Designing a nanobody against a Bacillales KARI N-terminal Rossmann domain-containing protein

Target sequence: MNDKEFEQLILKCYSNKTVAILGYQDNGGQQRANFLRNHGINVVIGLRIGDENWGLAEQDGFTVLPVWEAAELSQVAQVW

Starting nanobody binder, numbered sequentially along the chain: EVQLVESGGGLVQAGGSLRLSCVASGIIIANDPMAWYRQPPGNERDWVATILLDVTVYADSVKGRFTVSRDNAKNTLYLQMNSLEPEDTATYYCWDGFTDIWGQGTLVTVSS

Backbone model:
Amino acid sequence: MNDKEFEQLILKCYSNKTVAILGYQDNGGQQRANFLRNHGINVVIGLRIGDENWGLAEQDGFTVLPVWEAAELSQVAQVW
Amino acid sequence: EVQLVESGGGLVQAGGSLRLSCVASGIIIANDPMAWYRQPPGNERDWVATILLDVTVYADSVKGRFTVSRDNAKNTLYLQMNSLEPEDTATYYCWDGFTDIWGQGTLVTVSS
Repeated sequence: MNDKEFEQLILKCYSNKTVAILGYQDNGGQQRANFLRNHGINVVIGLRIGDENWGLAEQDGFTVLPVWEAAELSQVAQVW
Repeated sequence: EVQLVESGGGLVQAGGSLRLSCVASGIIIANDPMAWYRQPPGNERDWVATILLDVTVYADSVKGRFTVSRDNAKNTLYLQMNSLEPEDTATYYCWDGFTDIWGQGTLVTVSS
């Protein structure tokens, strides 16, 4: 599968969906949230209230919600 | 350290079956786009199958014979290979599409 076919699969799977990334760790949710956003996918970050990465996720331009709200809003939730 | 480790390769007769496993450590692969590739001896690496969410896609040469699946509780990707042909002889690699991490490969040899 070449890069264009892979992008088309990503869009096919996530088109018209909001993806919740639950957690915002380096080498985890950060990498995946950026990947999906860079491919035009609507992404929200779900974190526990008081999570040390809350501010970082907002600074990176993501919408951040409490975990259960992010999961409820989204059609696909991915834990990191 | 982050690793994908393939296993389950070996020598099998044509028409036989094998199940390959790809176990991830240091990274959670649940819901990642995951793929199997293979490199036949002396040839380039060819795409075999991809799984993303509940969608699976196969190369034409393996459709109906191979099935990709995963077990998120075990952090493991599988490739069930049925009706094996000598042309399926290759080193099989696991790939995580979000992280671009590759496994080291497992050798499958299909004898006639």

All structures and effects on binding here are computed estimates, untested by experiment.

1. Problem: What consequence does W95M have for binding? Solution: None is predicted, and the starting sequence remains the working design. The binder's W95, in CDR3, rests against target F6, whereas methionine finds no steady partner. This aromatic contact appears dispensable here.

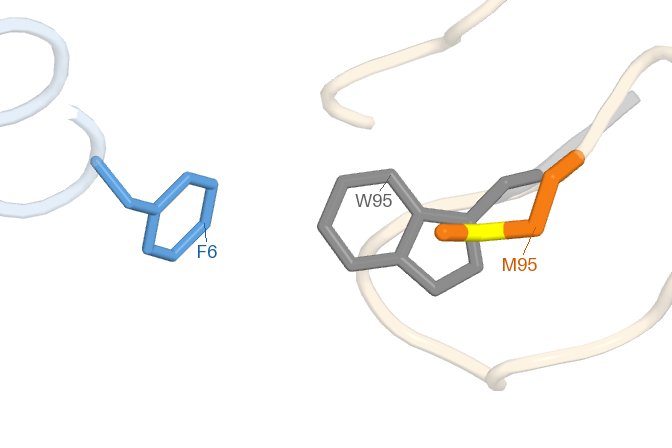
W95M beside target F6, with the old side chain gray, the new one orange and target residues blue. Each close-up shows one of several predicted models, with close polar atoms joined by dashes; the discussion ignores those that don't recur across predictions.

2. Problem: Would A30S/P33L/L52F/D100E hurt how the binder sticks to the target? Solution: Yes, it is predicted to hurt badly, and the mutant is dropped. Binder A30 and D100 have no steady contacts, but P33 in CDR1 meets target F6, and L52 in CDR2 nestles among target L9, I10, C13 and Y14. The mutant cannot be placed reliably. Larger side chains may crowd these hydrophobic sites, though no single replacement can be blamed.

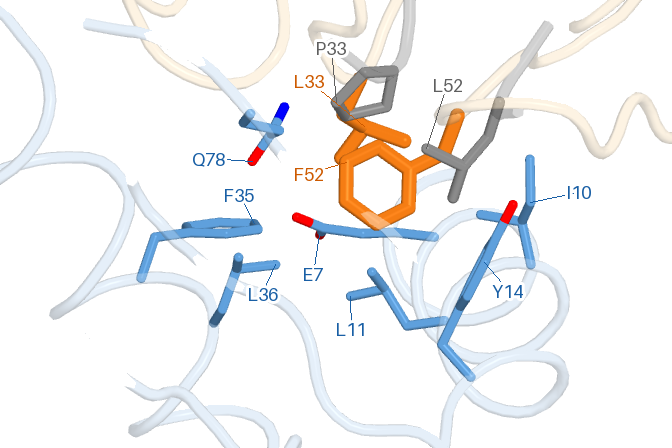
L52F and P33L with target residues including I10, Y14 and F35.

3. Problem: What would you expect from D32Q/P33V/V57Q/F98W? Solution: Expect much weaker binding, so the working design stays. Binder D32 forms a salt bridge with target R32, which neutral glutamine cannot reproduce. The other replacements alter the binder residues touching target F6 (P33), M1 (V57) and R32, F35 and L36 (F98). No dependable pose emerges to tell their effects apart.

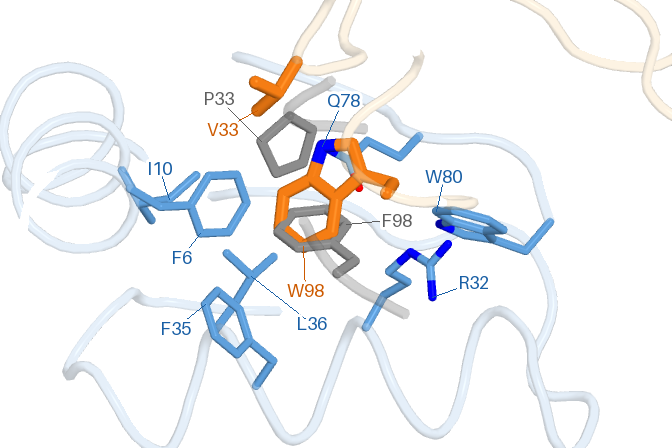
F98W and P33V with target residues including F6, R32 and F35.

4. Problem: Is L52W an improvement over the working design? Solution: No, it is predicted to be a large step backward and is discarded. This replacement alone leaves the binder without a convincing pose. Tryptophan is hydrophobic, but probably too bulky for the spot that leucine fills among target L9, I10, C13 and Y14.

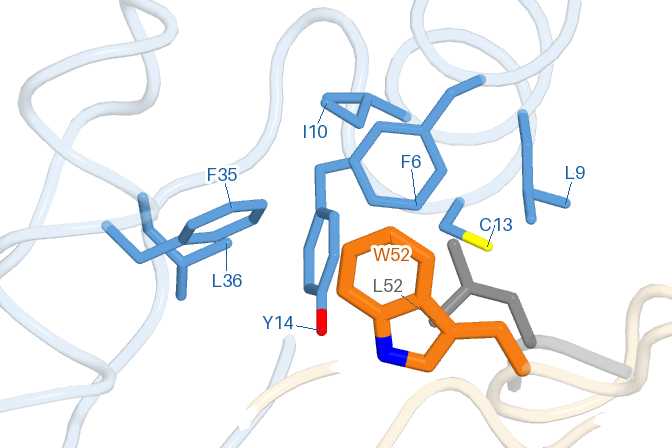
L52W with target residues including L9, I10, C13 and Y14.

5. Problem: What consequence does V57M/T99Y have for binding? Solution: Predicted binding becomes weaker, and neither replacement is kept. Binder M57 retains valine's contact with target M1 and also reaches L9. Binder position 99 stays marginal, grazing target Q31 and W80 instead of Q31 and R32. Elsewhere, binder V55 gains target K12, while L52 loses target Y14 and F98 loses target L36. Those same shifts accompany the neutral W95M, so the contacts do not explain the decline.

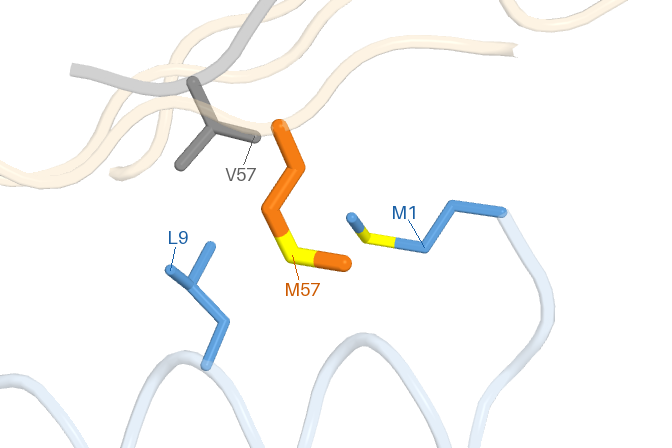
V57M with target M1 and L9.

6. Problem: Would L52R/F98W hurt how the binder sticks? Solution: Yes, severe harm is predicted, and the pair is set aside. The mutant has no trustworthy pose. Arginine brings a charge to the hydrophobic patch around target L9 and I10, where shedding water would be costly. That is a plausible cause, but the larger ring at binder position 98, beside target R32 and F35, may contribute.

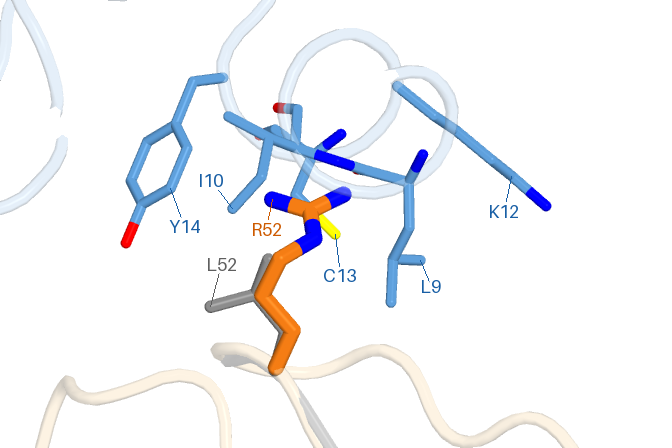
L52R, laid onto the earlier design's pose, with target L9, I10, K12, C13 and Y14.

7. Problem: What would you expect from N31Y/L53M? Solution: Expect stronger binding, and this mutant becomes the working design. Binder N31 lies against target Q78 and makes a backbone hydrogen bond with it. Y31 still touches Q78, adds target W80 and hydrogen-bonds to the backbone of target V79. Binder M53 keeps leucine's contacts with target C13 and Y14 and extends to V76. Wider coverage of this strand region may outweigh the contacts that binder W95 and F98 lose with target F6 and L36, respectively. The credit belongs to the pair.

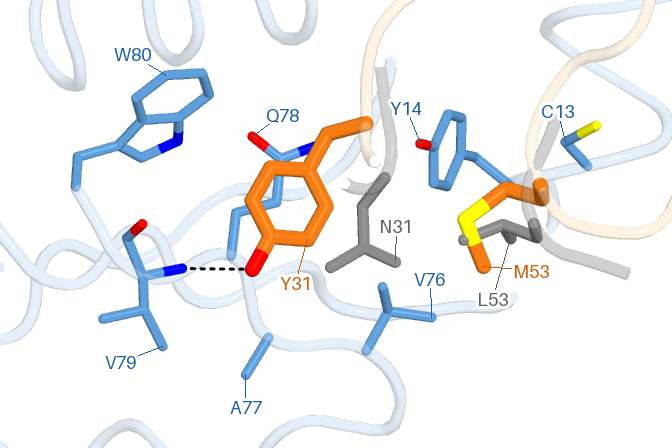
N31Y and L53M with target residues including C13, Y14, V76, Q78, V79 and W80.

8. Problem: Is Y31N/L52F/M53E/V57L an improvement? Solution: No, it is a predicted step backward and is not adopted. Binder N31 and F52 keep their predecessors' partners, and L57 adds target L9 to M1. Binder E53 gives up target V76 but hydrogen-bonds to Y14, while binder T50 loses target L9. A carboxylate may suit this largely nonpolar surface poorly, but with so much preserved, the contacts identify no clear cause.

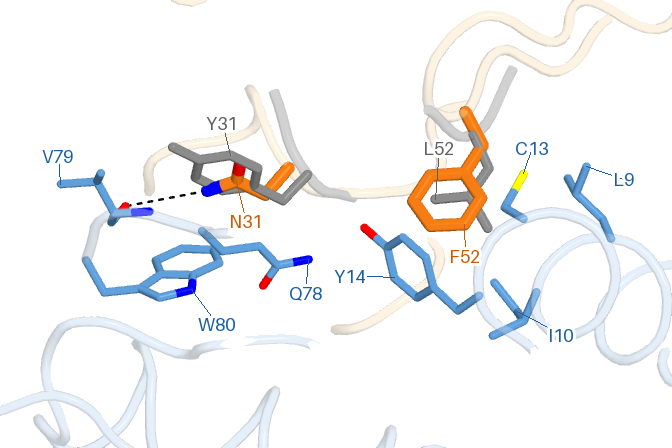
L52F and Y31N with target L9, I10, C13, Y14, Q78, V79 and W80.

9. Problem: What consequence does P33G have for binding? Solution: Predicted binding becomes stronger, and G33 enters the working design. Proline presses against target F6, while glycine only brushes it. Binder T50 and W95 now meet F6, and framework Y37 hydrogen-bonds to the backbone of target M1. In exchange, binder T50 and V55 leave target L9, and V55 also leaves K12. Removing the proline ring may let the surrounding residues settle more favorably.

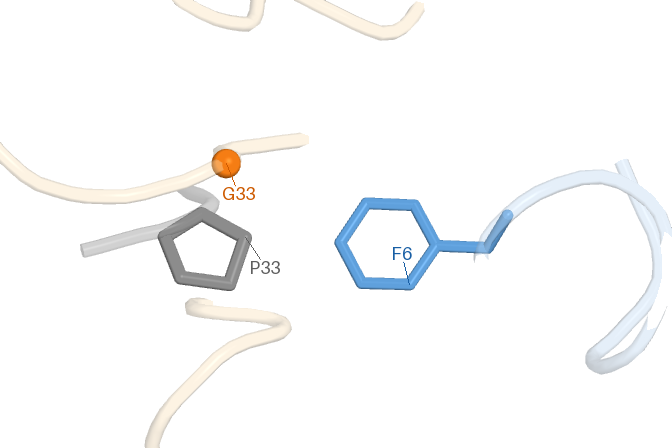
P33G beside target F6.

10. Problem: Would L52V hurt how the binder sticks? Solution: Yes, it is predicted to hurt, so leucine stays. The shorter valine still touches target L9 and C13 but no longer reaches I10. Taken with L52W, this suggests that the site selects for size and shape as well as hydrophobicity.

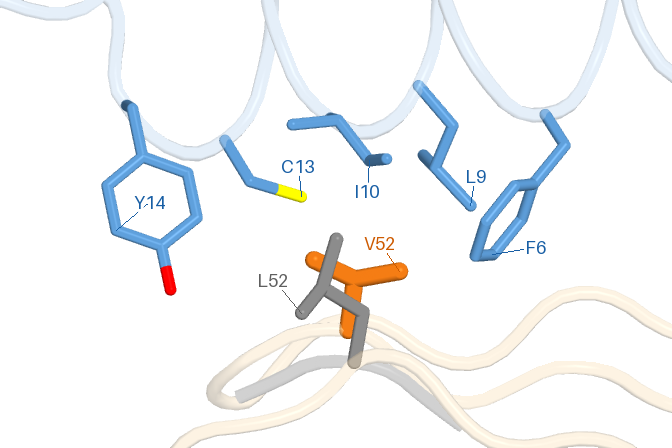
L52V with target F6, L9, I10, C13 and Y14.

11. Problem: What would you expect from L52K/V57M? Solution: Expect far weaker binding, and the working design is unchanged. No reliable pose is found. Lysine puts a charge where binder L52 meets target L9, I10 and C13. It is the likelier cause, since methionine at binder position 57, near target M1, allowed a pose in mutant 5.

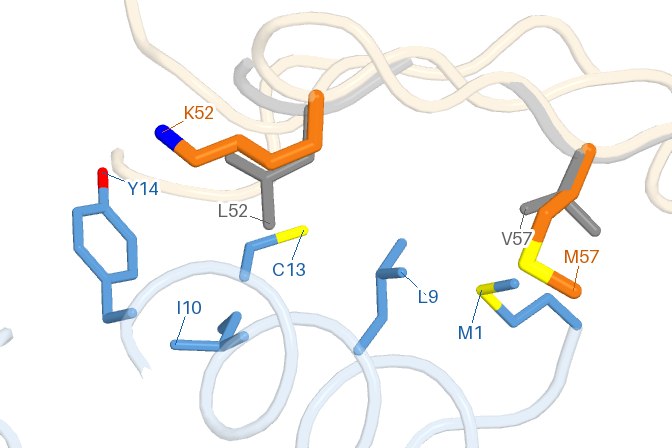
L52K and V57M, laid onto the earlier design's pose, with target M1, L9, I10, C13 and Y14.

12. Problem: Is V55T/W95Y/G97R/F98W an improvement? Solution: No, the prediction is a large step backward, and all four are dropped. Binder G97 only skims target F6 and F35, whereas R97 lies against F6, forms a salt bridge with target D3 and hydrogen-bonds to the backbone of target M1 and N2. Binder T55 adds target L9 to C13. However, binder Y95 loses target F6, W98 loses target I10, and Y37 loses its bond to target M1. The new polar contacts may not repay the disturbed fit, however attractive they look.

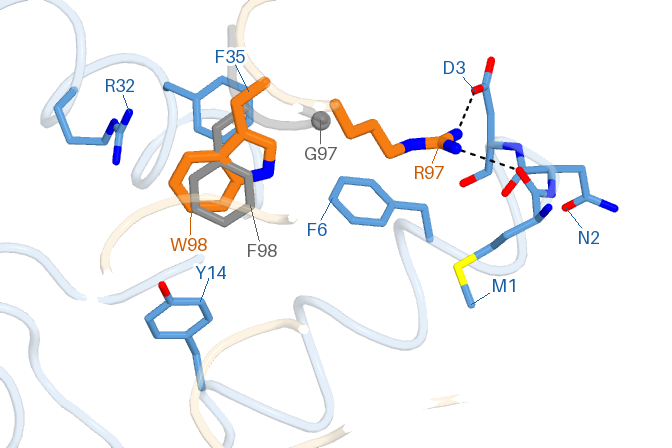
F98W and G97R with target residues including M1, N2, D3, F6, R32 and F35.

13. Problem: What consequence does G33P/T50A/V57M/F98I have for binding? Solution: Predicted binding becomes stronger, and all four join the working design. The restored binder P33 covers target F6 and F35. Binder A50 keeps target M1 but releases F6, and M57 moves from target M1 to E5 and L9. Binder I98 gives up target F6 and I10, keeps R32 and F35, and adds Q31. Binder I28 also gains target W80, and V55 regains target L9 and K12. Smaller side chains at 50 and 98 may leave room for proline, which would explain why its value seems to depend on its neighbors, though no replacement is isolated.

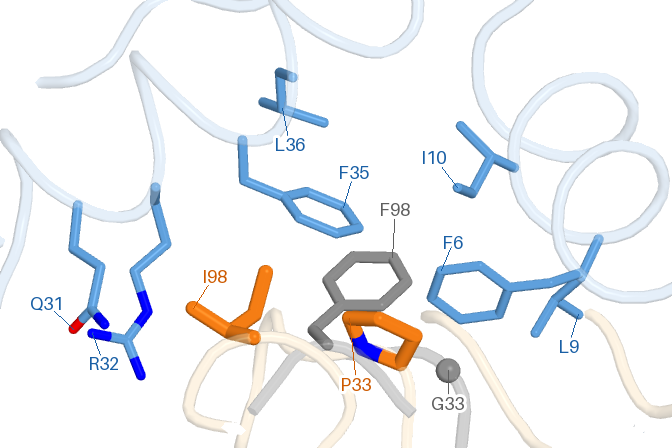
F98I and G33P with target residues including F6, I10, Q31, R32 and F35.

14. Problem: Would I28L/L52E/M53V/D96R hurt how the binder sticks? Solution: Yes, it is predicted to hurt greatly, and the mutant is rejected. It yields no credible pose. Binder E52 brings charge to the hydrophobic patch, and R96 replaces an acid near target R32 with a potentially repelling positive charge. The other replacements reshape binder residues that touch target W80 (I28) and C13 and Y14 (M53). Any of these could contribute.

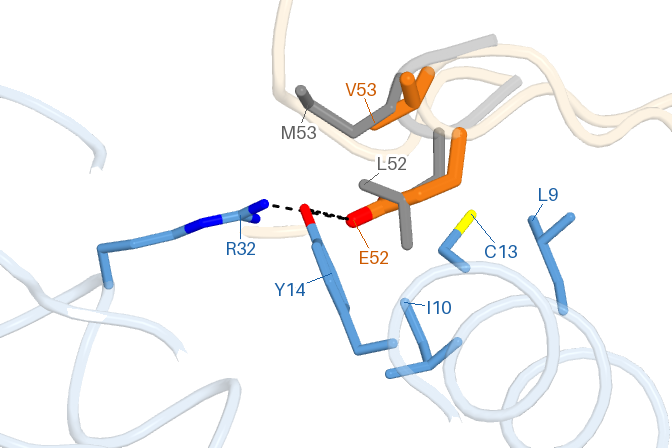
L52E and M53V with target L9, I10, C13, Y14 and R32.

15. Problem: What would you expect from I27T/P33S/I51V/T99Q? Solution: Expect much weaker binding, so none is carried forward. The mutant's position on the target is uncertain. Binder I27, I51 and T99 make only glancing contacts, while P33 sits against target F6 and F35. Polar serine may suit those rings poorly, but since glycine worked here earlier, losing proline is not a sufficient explanation. The other replacements could alter loop shape.

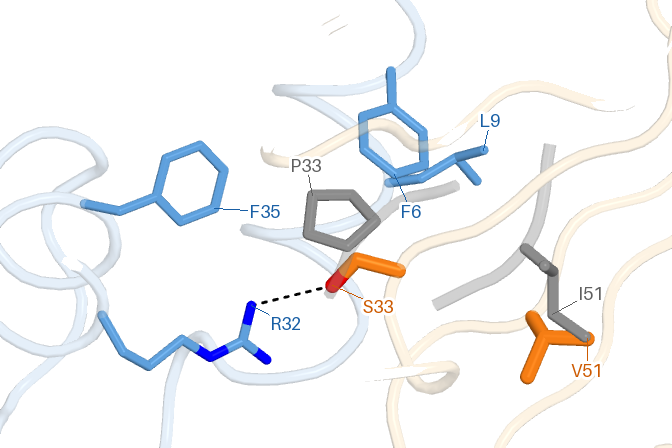
P33S and I51V with target F6, L9, R32 and F35.

16. Problem: Is I98R/T99S an improvement? Solution: No, it is predicted to be a step backward, and the working design stands. Binder R98 still lies against target R32 and F35, and now hydrogen-bonds to Q31, but its positive charge sits close to that of R32. Binder S99 loses threonine's faint contacts with target Q31 and R32. Repulsion may outweigh the new hydrogen bonds, which include a backbone bond between binder I28 and target R32.

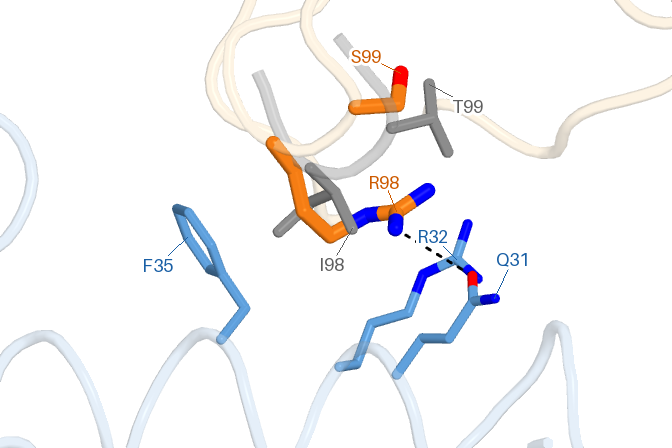
I98R and T99S with target Q31, R32 and F35.

The best design overall is mutant 13, which differs from the start by N31Y/T50A/L53M/V57M/F98I. It has a confidently modeled interface and is predicted to bind far better than the starting nanobody.

Final sequence: EVQLVESGGGLVQAGGSLRLSCVASGIIIAYDPMAWYRQPPGNERDWVAAILMDVTMYADSVKGRFTVSRDNAKNTLYLQMNSLEPEDTATYYCWDGITDIWGQGTLVTVSS

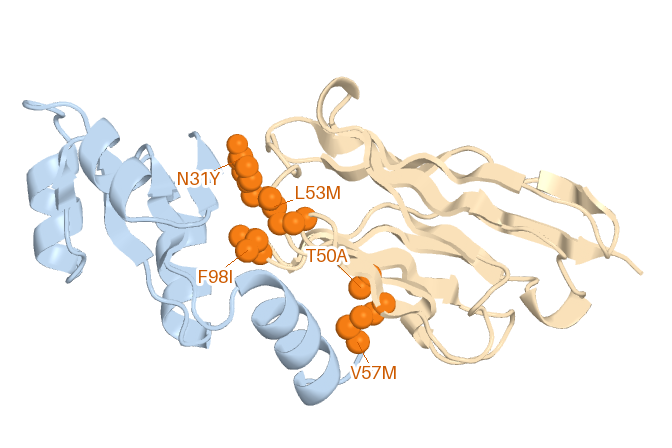
The final complex, with the target pale blue, the binder pale orange and side chains that differ from the start as orange spheres.

The predictions favor mostly nonpolar coverage of the target helix running from E5 to Y14. Binder position 52 shows the clearest preference: leucine fits among target L9, I10, C13 and Y14, and both smaller valine and larger tryptophan do worse. Binder M53, V55 and M57 extend this coverage. At the target's N terminus, binder W47 and A50 meet M1, and Y37 hydrogen-bonds to its backbone.

Around target F6 and F35, the predictions favor compact residues: glycine at binder position 33, or proline in combination with A50, M57 and I98. Target R32 is best matched by an acid at binder position 32 and an uncharged, hydrophobic side chain at 98. Binder Y31 and I28 cover target W80, with Y31 also engaging Q78 and the V79 backbone.

The predictions argue against charge at binder position 52, tryptophan at 98 and added positive charge near target R32, although each of these appears only alongside other replacements.